The target was an anti-sigma factor antagonist from Shewanella: MTFSQLAQNNACKITLPVEVIMTQTPTLRAAILQQIDAGMSQLIIDLHKVEYIDSSGLSVLISALKRVEKVNGEIVLLSPTAGVRSLIELTRLHQIFAIYEDETAAIDYICNELTNEQAAQ

The starting binder was a nanobody (VHH): QVQLQESGGGLVQPGGSLRLSCAASGFTFEDHKMYWVRQAPEKGLEWVSTISPGDGGTYYKDSVKGRFTVSRDNAKNTLYLQMNSLKPEDAAQYYCATKTLSLGVRLNRGQGTQVTVSS

In silico complex, binder last:
């Protein structure tokens, strides 16, 4: 799992590993929530490497969403693989997560100064 | 289908006050974060204020903090912006907005209402 700082101080891209399943999810959850608690309120969760995700992996995404909402922030998902995208749709998580296929579009959105209170100050 | 209609703009002198309203329909208003944005002539859109659903709070651009107050009436599906101590730099077309999921995130706004501050 890697963290990439974006143009804004409160924005980062988090690239998840190949496996986001029960044996990894406690560590992944703690690391993501720690970034939000440290001030990362505008997040891209990059799913392009994820080949294996279970219900505990999906719960990590929900935990991150709930935490970032408490700081008036946002999360978008980026480039899910076909299998992961199907699971997101089966569980209807595509109704609460914005999904981008183009990284530039995701970055443009998450760093958008128009409705980003941190950038507008 | 999201529909937003702003009203209450007009001409005021510096130091004056205006109250803007935004009538909303086509979505579950009380569940959505609502925004005020503005555009001065020959400038880009600028964020002014945000009000979150529930107890998520209100947020303001620094230059309007203490002068502007955003509020909502969920029973009437209406968003408000009380603007006090208006300055010439506040003159703009004001829009209410909300975000929806449609191939990414879409910012939906109304036609806007004009605020003019004459010297």
């Amino acid at each position: 799992m890697t963290f990439s700082q974006l143009a804004q101080n409160n924005a980062c891209k988090i690239t998840l590993p190949v496996e986001v399943i029960m044996t990894q999810t406690p560590t992944l959850r703690a690391a993501i929530l720690q970034q939000i608690d440290a001030g990362m309120s505008q997040l891209i969760i990059d799913l392009h490497k994820v080949e294996y995700i279970d219900s505990s992996g999906l719960s990590v995404l929900i935990s991150a969403l709930k935490r970032v909402e408490k700081v008036n922030g946002e999360i978008v998902l980026l480039s899910p693989t076909a299998g992961v995208r199907s699971l997101i749709e089966l569980t209807r998580l595509h109704q609460i997560f914005a999904i981008y296929e183009d990284e530039t579009a995701a970055i443009d959105y998450i760093c958008n100064e128009l409705t980003n209170e941190q950038a507008a100050q | 289908q999201v529909q937003l209609q702003e009203s209450g703009g007009g001409l005021v002198q510096p130091g004056g006050s205006l109250r803007l309203s935004c009538a909303a329909s086509g979505f579950t208003f009380e569940d959505h974060k609502m925004y005020w944005v503005r555009q001065a002539p020959e400038k880009g859109l600028e964020w002014v204020s945000t009000i979150s659903p529930g107890d998520g709070g209100t947020y303001y651009k620094d230059s309007v903090k203490g002068r502007f107050t955003v509020s909502r009436d969920n029973a009437k599906n209406t968003l408000y912006l009380q603007m006090n101590s208006l300055k010439p730099e506040d003159a703009a077309q004001y829009y209410c907005a909300t975000k929806t999921l449609s191939l990414g995130v879409r910012l939906n706004r109304g036609q806007g209402t004009q605020v003019t501050v004459s010297s």

The site on the target included a helix and loop running from L65 to E74, a largely hydrophobic stretch from I96 to Y100, and a segment from Y109 to E117. At the start, the binder's CDR1 and CDR2 met target N72, CDR3 lay along the hydrophobic stretch, and framework residues V37, L45 and W47 gathered around target L114.

Numbering is sequential along each chain and follows no antibody scheme. All structures and outcomes here reflect how a prediction model saw the interface, and none was measured in a laboratory. Each mutant was made from, and compared with, the best design so far, called the incumbent.

## Mutant 1: T50S+L107F

Binder T50 in CDR2 hydrogen-bonded to target E117, and L107 in CDR3 rested against target L114. The predicted effect was positive, and this mutant became the incumbent. S50 bonded to target N72 instead, F107 stayed on L114, and binder K99 gained packing against target Y109. The larger ring may have covered the leucine better, but either mutation could have been responsible.

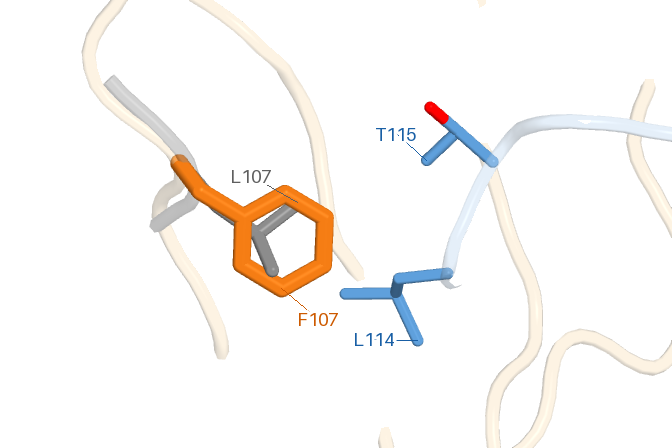
L107F beside target L114 and T115, with the old side chain gray, the new one orange and target residues blue. The close-ups each come from a single predicted structure, whose polar contacts are dashed; the text goes by what most predictions agree on, which may be fewer bonds.

## Mutant 2: Y59S+L101D

Binder Y59 in CDR2 leaned on target N72, while L101 in CDR3 nestled against target Q95, I96, F97 and A98. The pair had a strongly negative predicted effect. No reliable binding pose emerged, plausibly because burying aspartate against hydrophobic residues is costly, though losing the tyrosine ring may also have mattered.

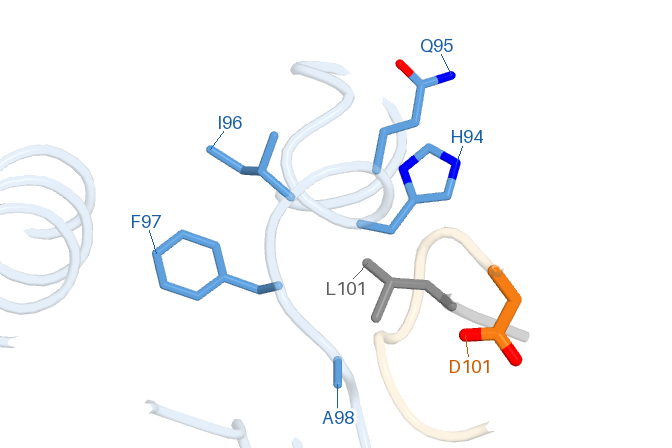
L101D overlaid on the incumbent's pose, beside target H94 through A98.

## Mutant 3: Y59W+V105E

Binder Y59 touched target N72. In CDR3, V105 packed against target Y109 and made a backbone hydrogen bond to target Y100. The predicted effect was large and negative, and the binder could not be placed with confidence. Charge at a hydrophobic contact or extra bulk beside N72 could explain it.

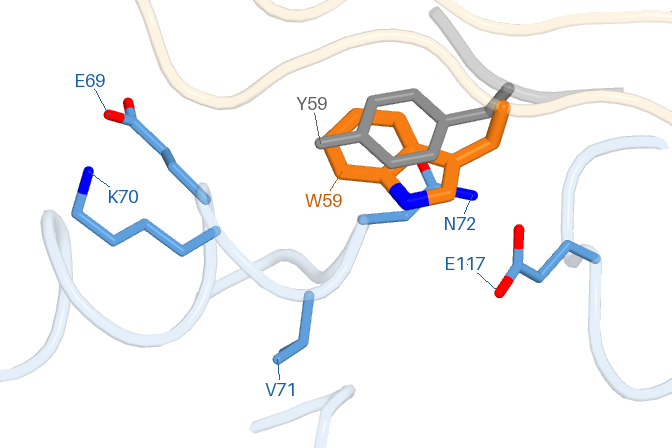
Y59W with target E69 through N72 and E117.

## Mutant 4: L103Y

Binder L103 in CDR3 only grazed target I99. Tyrosine here had a negative predicted effect. It likewise scarcely reached I99, and binder S50 lost its hydrogen bond to target N72. In this setting the larger side chain apparently gained nothing to offset that loss.

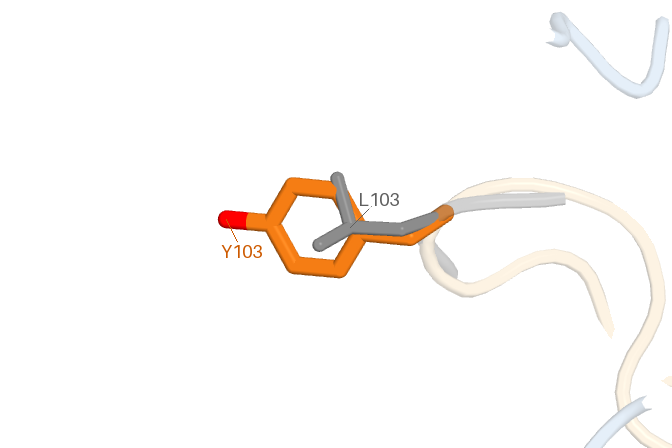
L103Y, with no target residue near enough to be drawn.

## Mutant 5: S102E+V105P

Binder S102 in CDR3 had no stable partner, whereas V105 engaged target Y100 and Y109. The prediction was sharply negative, with no dependable pose. Proline lacks a backbone NH and restricts loop shape, so it may have disrupted the pairing with Y100, although the added glutamate could share the blame.

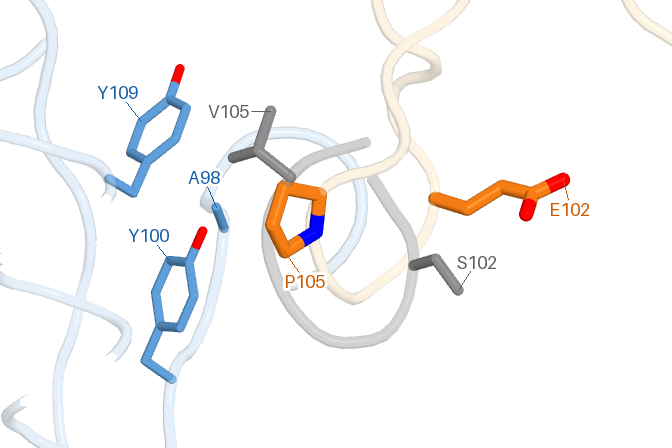
S102E+V105P overlaid on the incumbent's pose, near target A98, Y100 and Y109.

## Mutant 6: K99L+L101I

Binder K99 in CDR3 formed a salt bridge with target E74 and hydrogen bonds to target Y109 and T115. Binder L101 covered target Q95 through A98. Changing both had a strongly negative predicted effect and left the pose uncertain. Leucine can make none of lysine's side-chain polar bonds, which probably contributed.

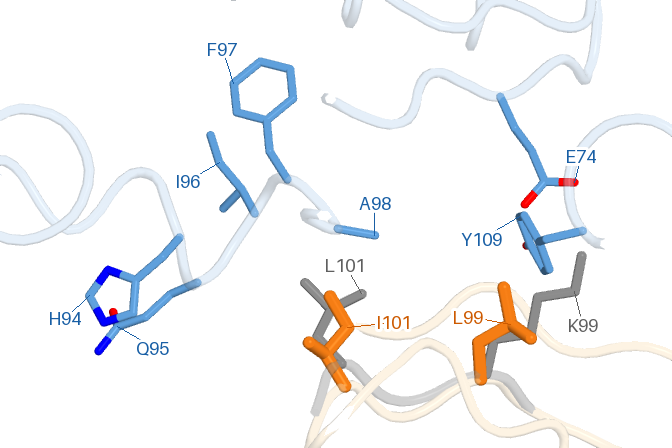
K99L+L101I overlaid on the incumbent's pose, with target E74, H94 through A98, and Y109.

## Mutant 7: V105P+R106T

Binder V105 lay against target Y109 and bonded to target Y100, while its neighbor R106 made no lasting contact. The predicted effect was heavily negative, and no convincing complex formed. Two different pairings with the same result cast suspicion on proline without isolating it.

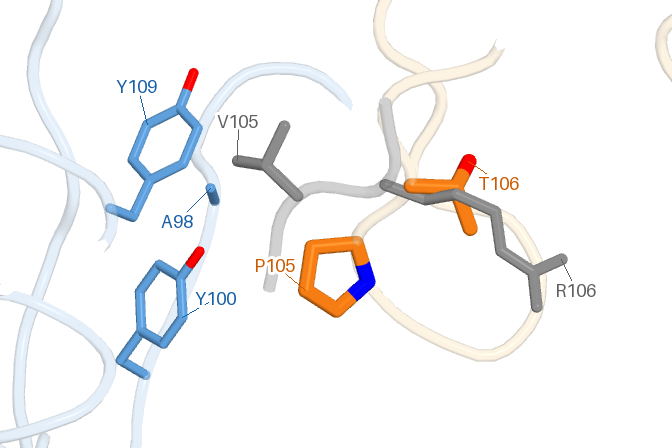
V105P+R106T overlaid on the incumbent's pose, near target A98, Y100 and Y109.

## Mutant 8: Y35R+L101I

Binder Y35 in CDR1 touched target T115, and L101 spanned target Q95 through A98. The prediction came out negative. R35 formed salt bridges with target E74 and E117, but I101 no longer reached Q95, and binder V37 and W47 lost contact with target L114. The new charge pairs seemingly did not repay the lost packing. A pose did survive with L101I, hinting that K99L was the greater problem in mutant 6.

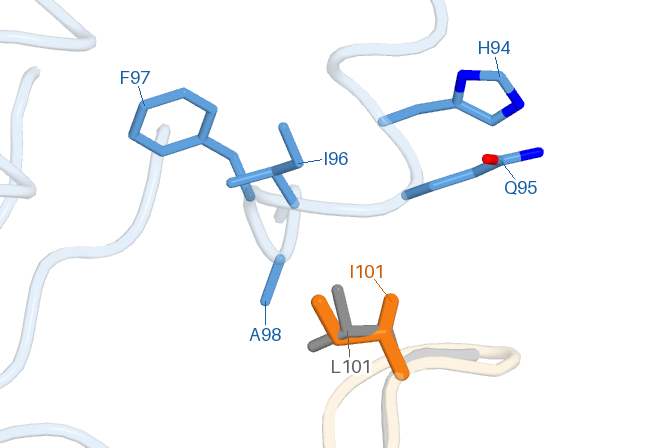
L101I beside target H94 through A98.

## Mutant 9: Y59H

Binder Y59 sat against target N72. With histidine the predicted effect was positive, and Y59H joined T50S+L107F in the incumbent. H59 kept the N72 contact, while packing was lost from binder V37 and F107 to target L114, and from binder K99 to target Y109. A smaller polar ring may suit this polar loop, but the contacts do not explain the gain.

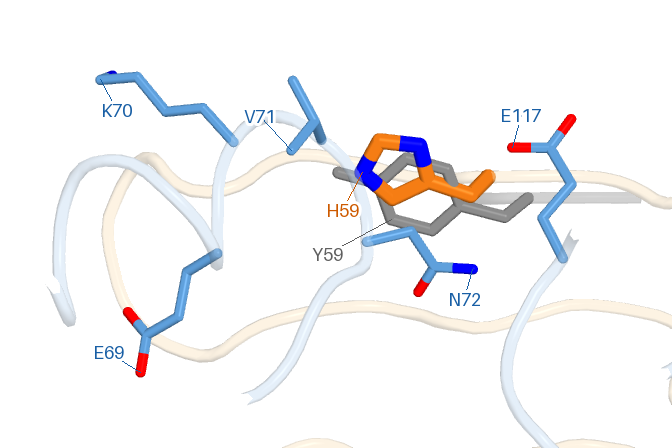
Y59H with target E69 through N72 and E117.

## Mutant 10: K99L+V105Y

Binder K99 now paired with both E74 and E113 of the target, and V105 still met target Y100 and Y109. A large negative effect was predicted, with no trustworthy pose. Removing the charge between two glutamates and crowding Y109 were both plausible causes.

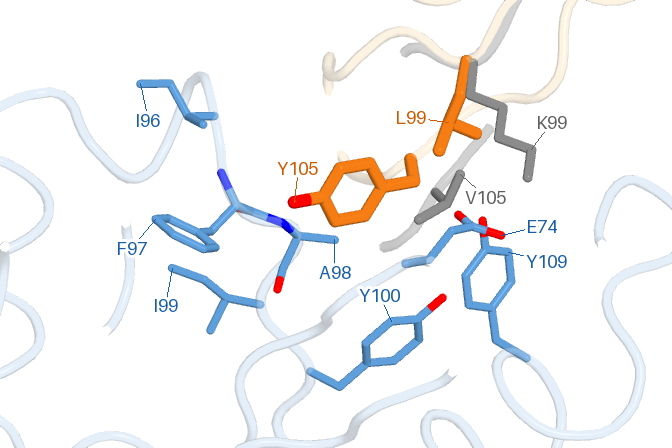
K99L+V105Y overlaid on the incumbent's pose, with target E74, I96 through Y100, and Y109.

## Mutant 11: Y35F+S50E

Binder Y35 rested on target T115, and S50 hydrogen-bonded to target N72. Together the mutations had a strongly negative predicted effect, leaving the binder's placement unresolved. Glutamate may have been too long or repelled by this acidic region, and the missing tyrosine hydroxyl could also have counted.

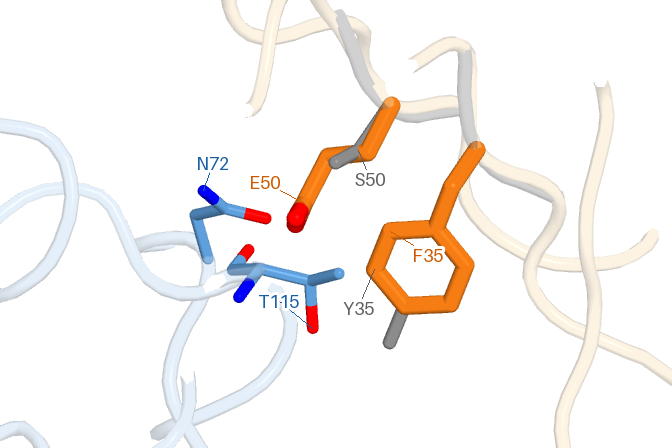
Y35F+S50E overlaid on the incumbent's pose, near target N72 and T115.

## Mutant 12: K33L+K99N

Binder K33 in CDR1 donated a hydrogen bond to target N72, while K99 bridged target E74 and E113. The predicted effect was steeply negative, and no firm pose remained. Losing both lysines likely spoiled the charge match with the target.

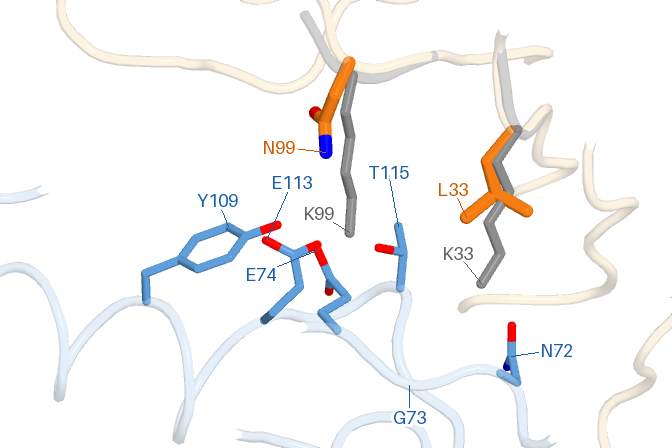
K33L+K99N overlaid on the incumbent's pose, with target residues including N72, E74 and E113.

## Mutant 13: K33V+S50G

Binder K33 and S50 both hydrogen-bonded to target N72. Replacing them gave a strongly negative prediction without a reliable pose. Neither valine nor glycine has a polar side chain, so N72 presumably lost both partners.

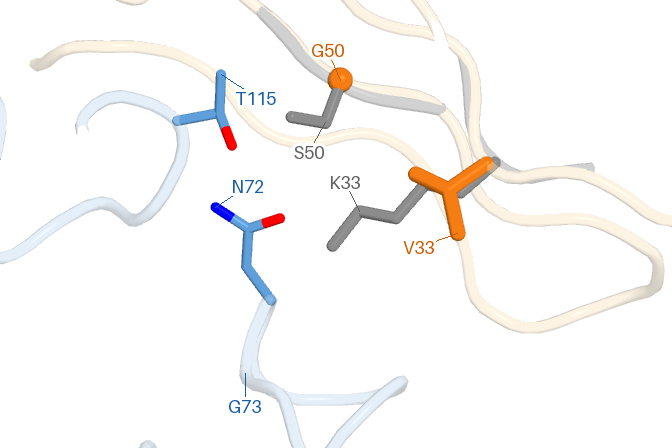
K33V+S50G overlaid on the incumbent's pose, near target N72, G73 and T115.

## Mutant 14: V105W

Binder V105 packed against target Y109 beside its backbone bond to target Y100. This one mutation had a large negative predicted effect, and the complex could not be modelled confidently. The position appears to need a compact hydrophobic residue, a reading consistent with the glutamate, proline and tyrosine mutants.

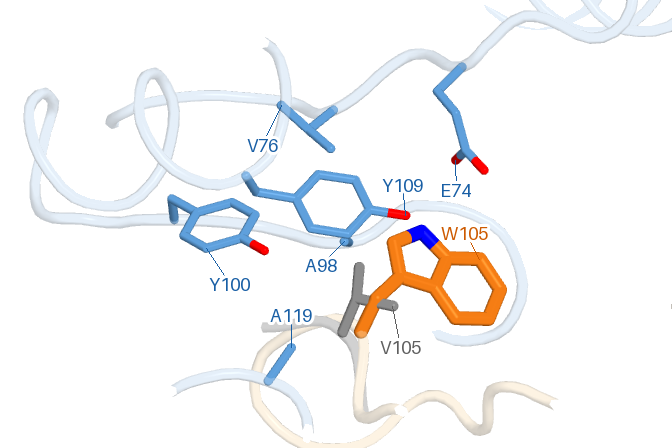
V105W among target residues including A98, Y100 and Y109.

## Mutant 15: G104W+V105F

Binder G104 brushed target I99 and Y100, next to the contact of V105 with target Y109. Again the predicted effect was strongly negative, with no settled pose. Two aromatic side chains probably overfilled the space, and the loop may have needed glycine's flexibility.

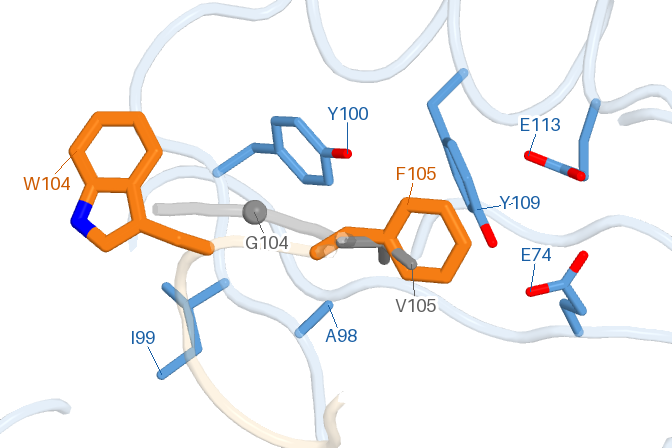
G104W+V105F overlaid on the incumbent's pose, with target residues including I99, Y100 and Y109.

## Mutant 16: Y35R+G56V

Binder Y35 contacted target T115, and G56 in CDR2 skimmed target E69 and K70. The predicted effect was negative by a wide margin, and the pose was indeterminate. Since a pose had survived Y35R in mutant 8, valine may have strained CDR2, though the backgrounds differed.

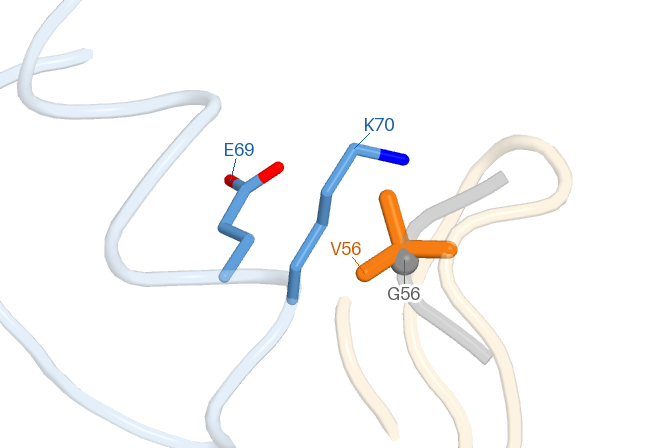
G56V overlaid on the incumbent's pose, beside target E69 and K70.

## Mutant 17: P53W+L103Y

Neither binder P53 in CDR2 nor L103 in CDR3 had a persistent target contact in the incumbent. The predicted effect was positive, and both mutations were carried forward. W53 lay across target L65, K66 and E69. Y103 packed against target R85 and I99 and hydrogen-bonded to target E89.

Binder K33 gained a salt bridge and S52 a hydrogen bond to target E69, and binder Y35 bonded to target E74. In exchange, binder L45 left target L114, L101 left target Q95, and V105 lost its backbone bond to target Y100. The two rings seem to have widened the interface onto the target's helices. L103Y alone had been unfavorable, so its value may depend on its surroundings, and P53W was never tested alone.

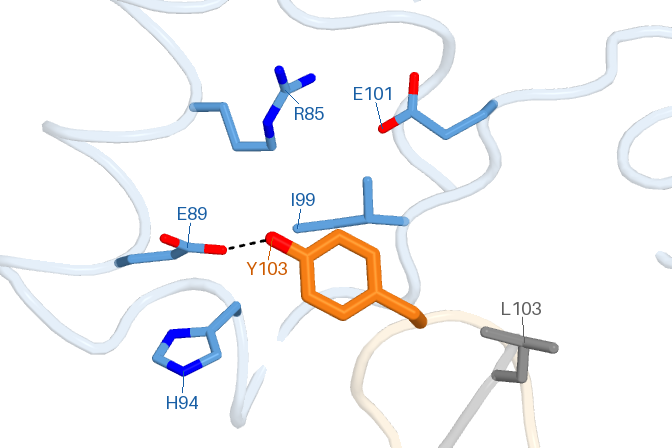
L103Y with target R85, E89, H94, I99 and E101.

## Mutant 18: H59Y+Y103H

Binder H59 bonded to the backbone of target K70 and touched target V71 and N72, while Y103 engaged target R85, E89 and I99. The prediction was strongly negative. Y59 kept N72 and bonded to the backbone of target E69, but H103 found no stable partner.

Binder V105 regained its bond to target Y100. However, binder Y35, W53 and D55 lost, respectively, a hydrogen bond to target E74, packing against target L65 and a salt bridge with target K70. Histidine was perhaps too short to reach E89, and the larger ring at 59 may have shifted CDR2.

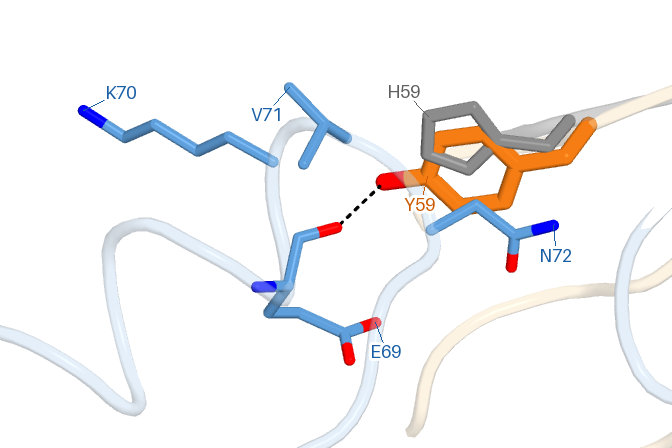
H59Y beside target E69 through N72.

## The final design and what the target wants

The best design was mutant 17, carrying T50S+P53W+Y59H+L103Y+L107F: QVQLQESGGGLVQPGGSLRLSCAASGFTFEDHKMYWVRQAPEKGLEWVSSISWGDGGTHYKDSVKGRFTVSRDNAKNTLYLQMNSLKPEDAAQYYCATKTLSYGVRFNRGQGTQVTVSS

Relative to the start, the predicted effect was strongly positive, and the interface was modelled with confidence.

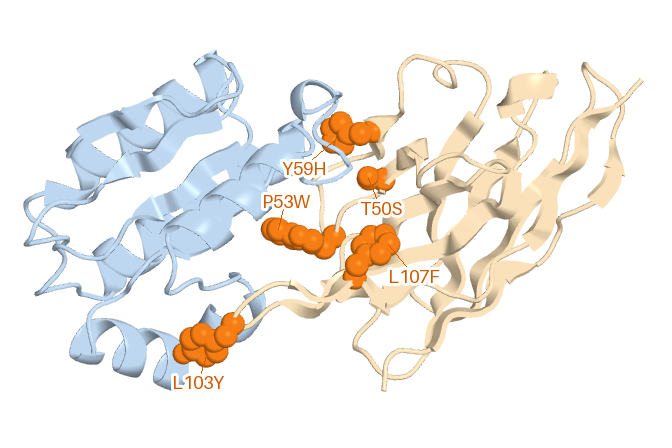
The final complex, with the target pale blue, the binder pale orange and side chains that differ from the start as orange spheres.

The predictions favored lysines facing the target's glutamates, with binder K33 at target E69 and binder K99 between target E74 and E113. In CDR3 they favored leucine at 101 against target I96 through A98 and compact valine at 105 against target Y109, with S102 and G104 pairing backbone to backbone with target I99. Hydrophobic binder residues V37, W47 and F107 covered target L114.

Near the target's N72 loop, the predictions preferred histidine to tyrosine at binder position 59, and the best design kept small, polar S50 and the hydroxyl of Y35. Tryptophan at 53 and tyrosine at 103 were favored as a pair that reached the flanking helices.

The clearest thing to avoid was bulk at binder position 105. With less certainty, because the mutations came in pairs, the predictions also disfavored proline at 105, acidic residues at 50, 101 or 105, removal of lysine at 33 or 99, and larger side chains in place of G56 or G104.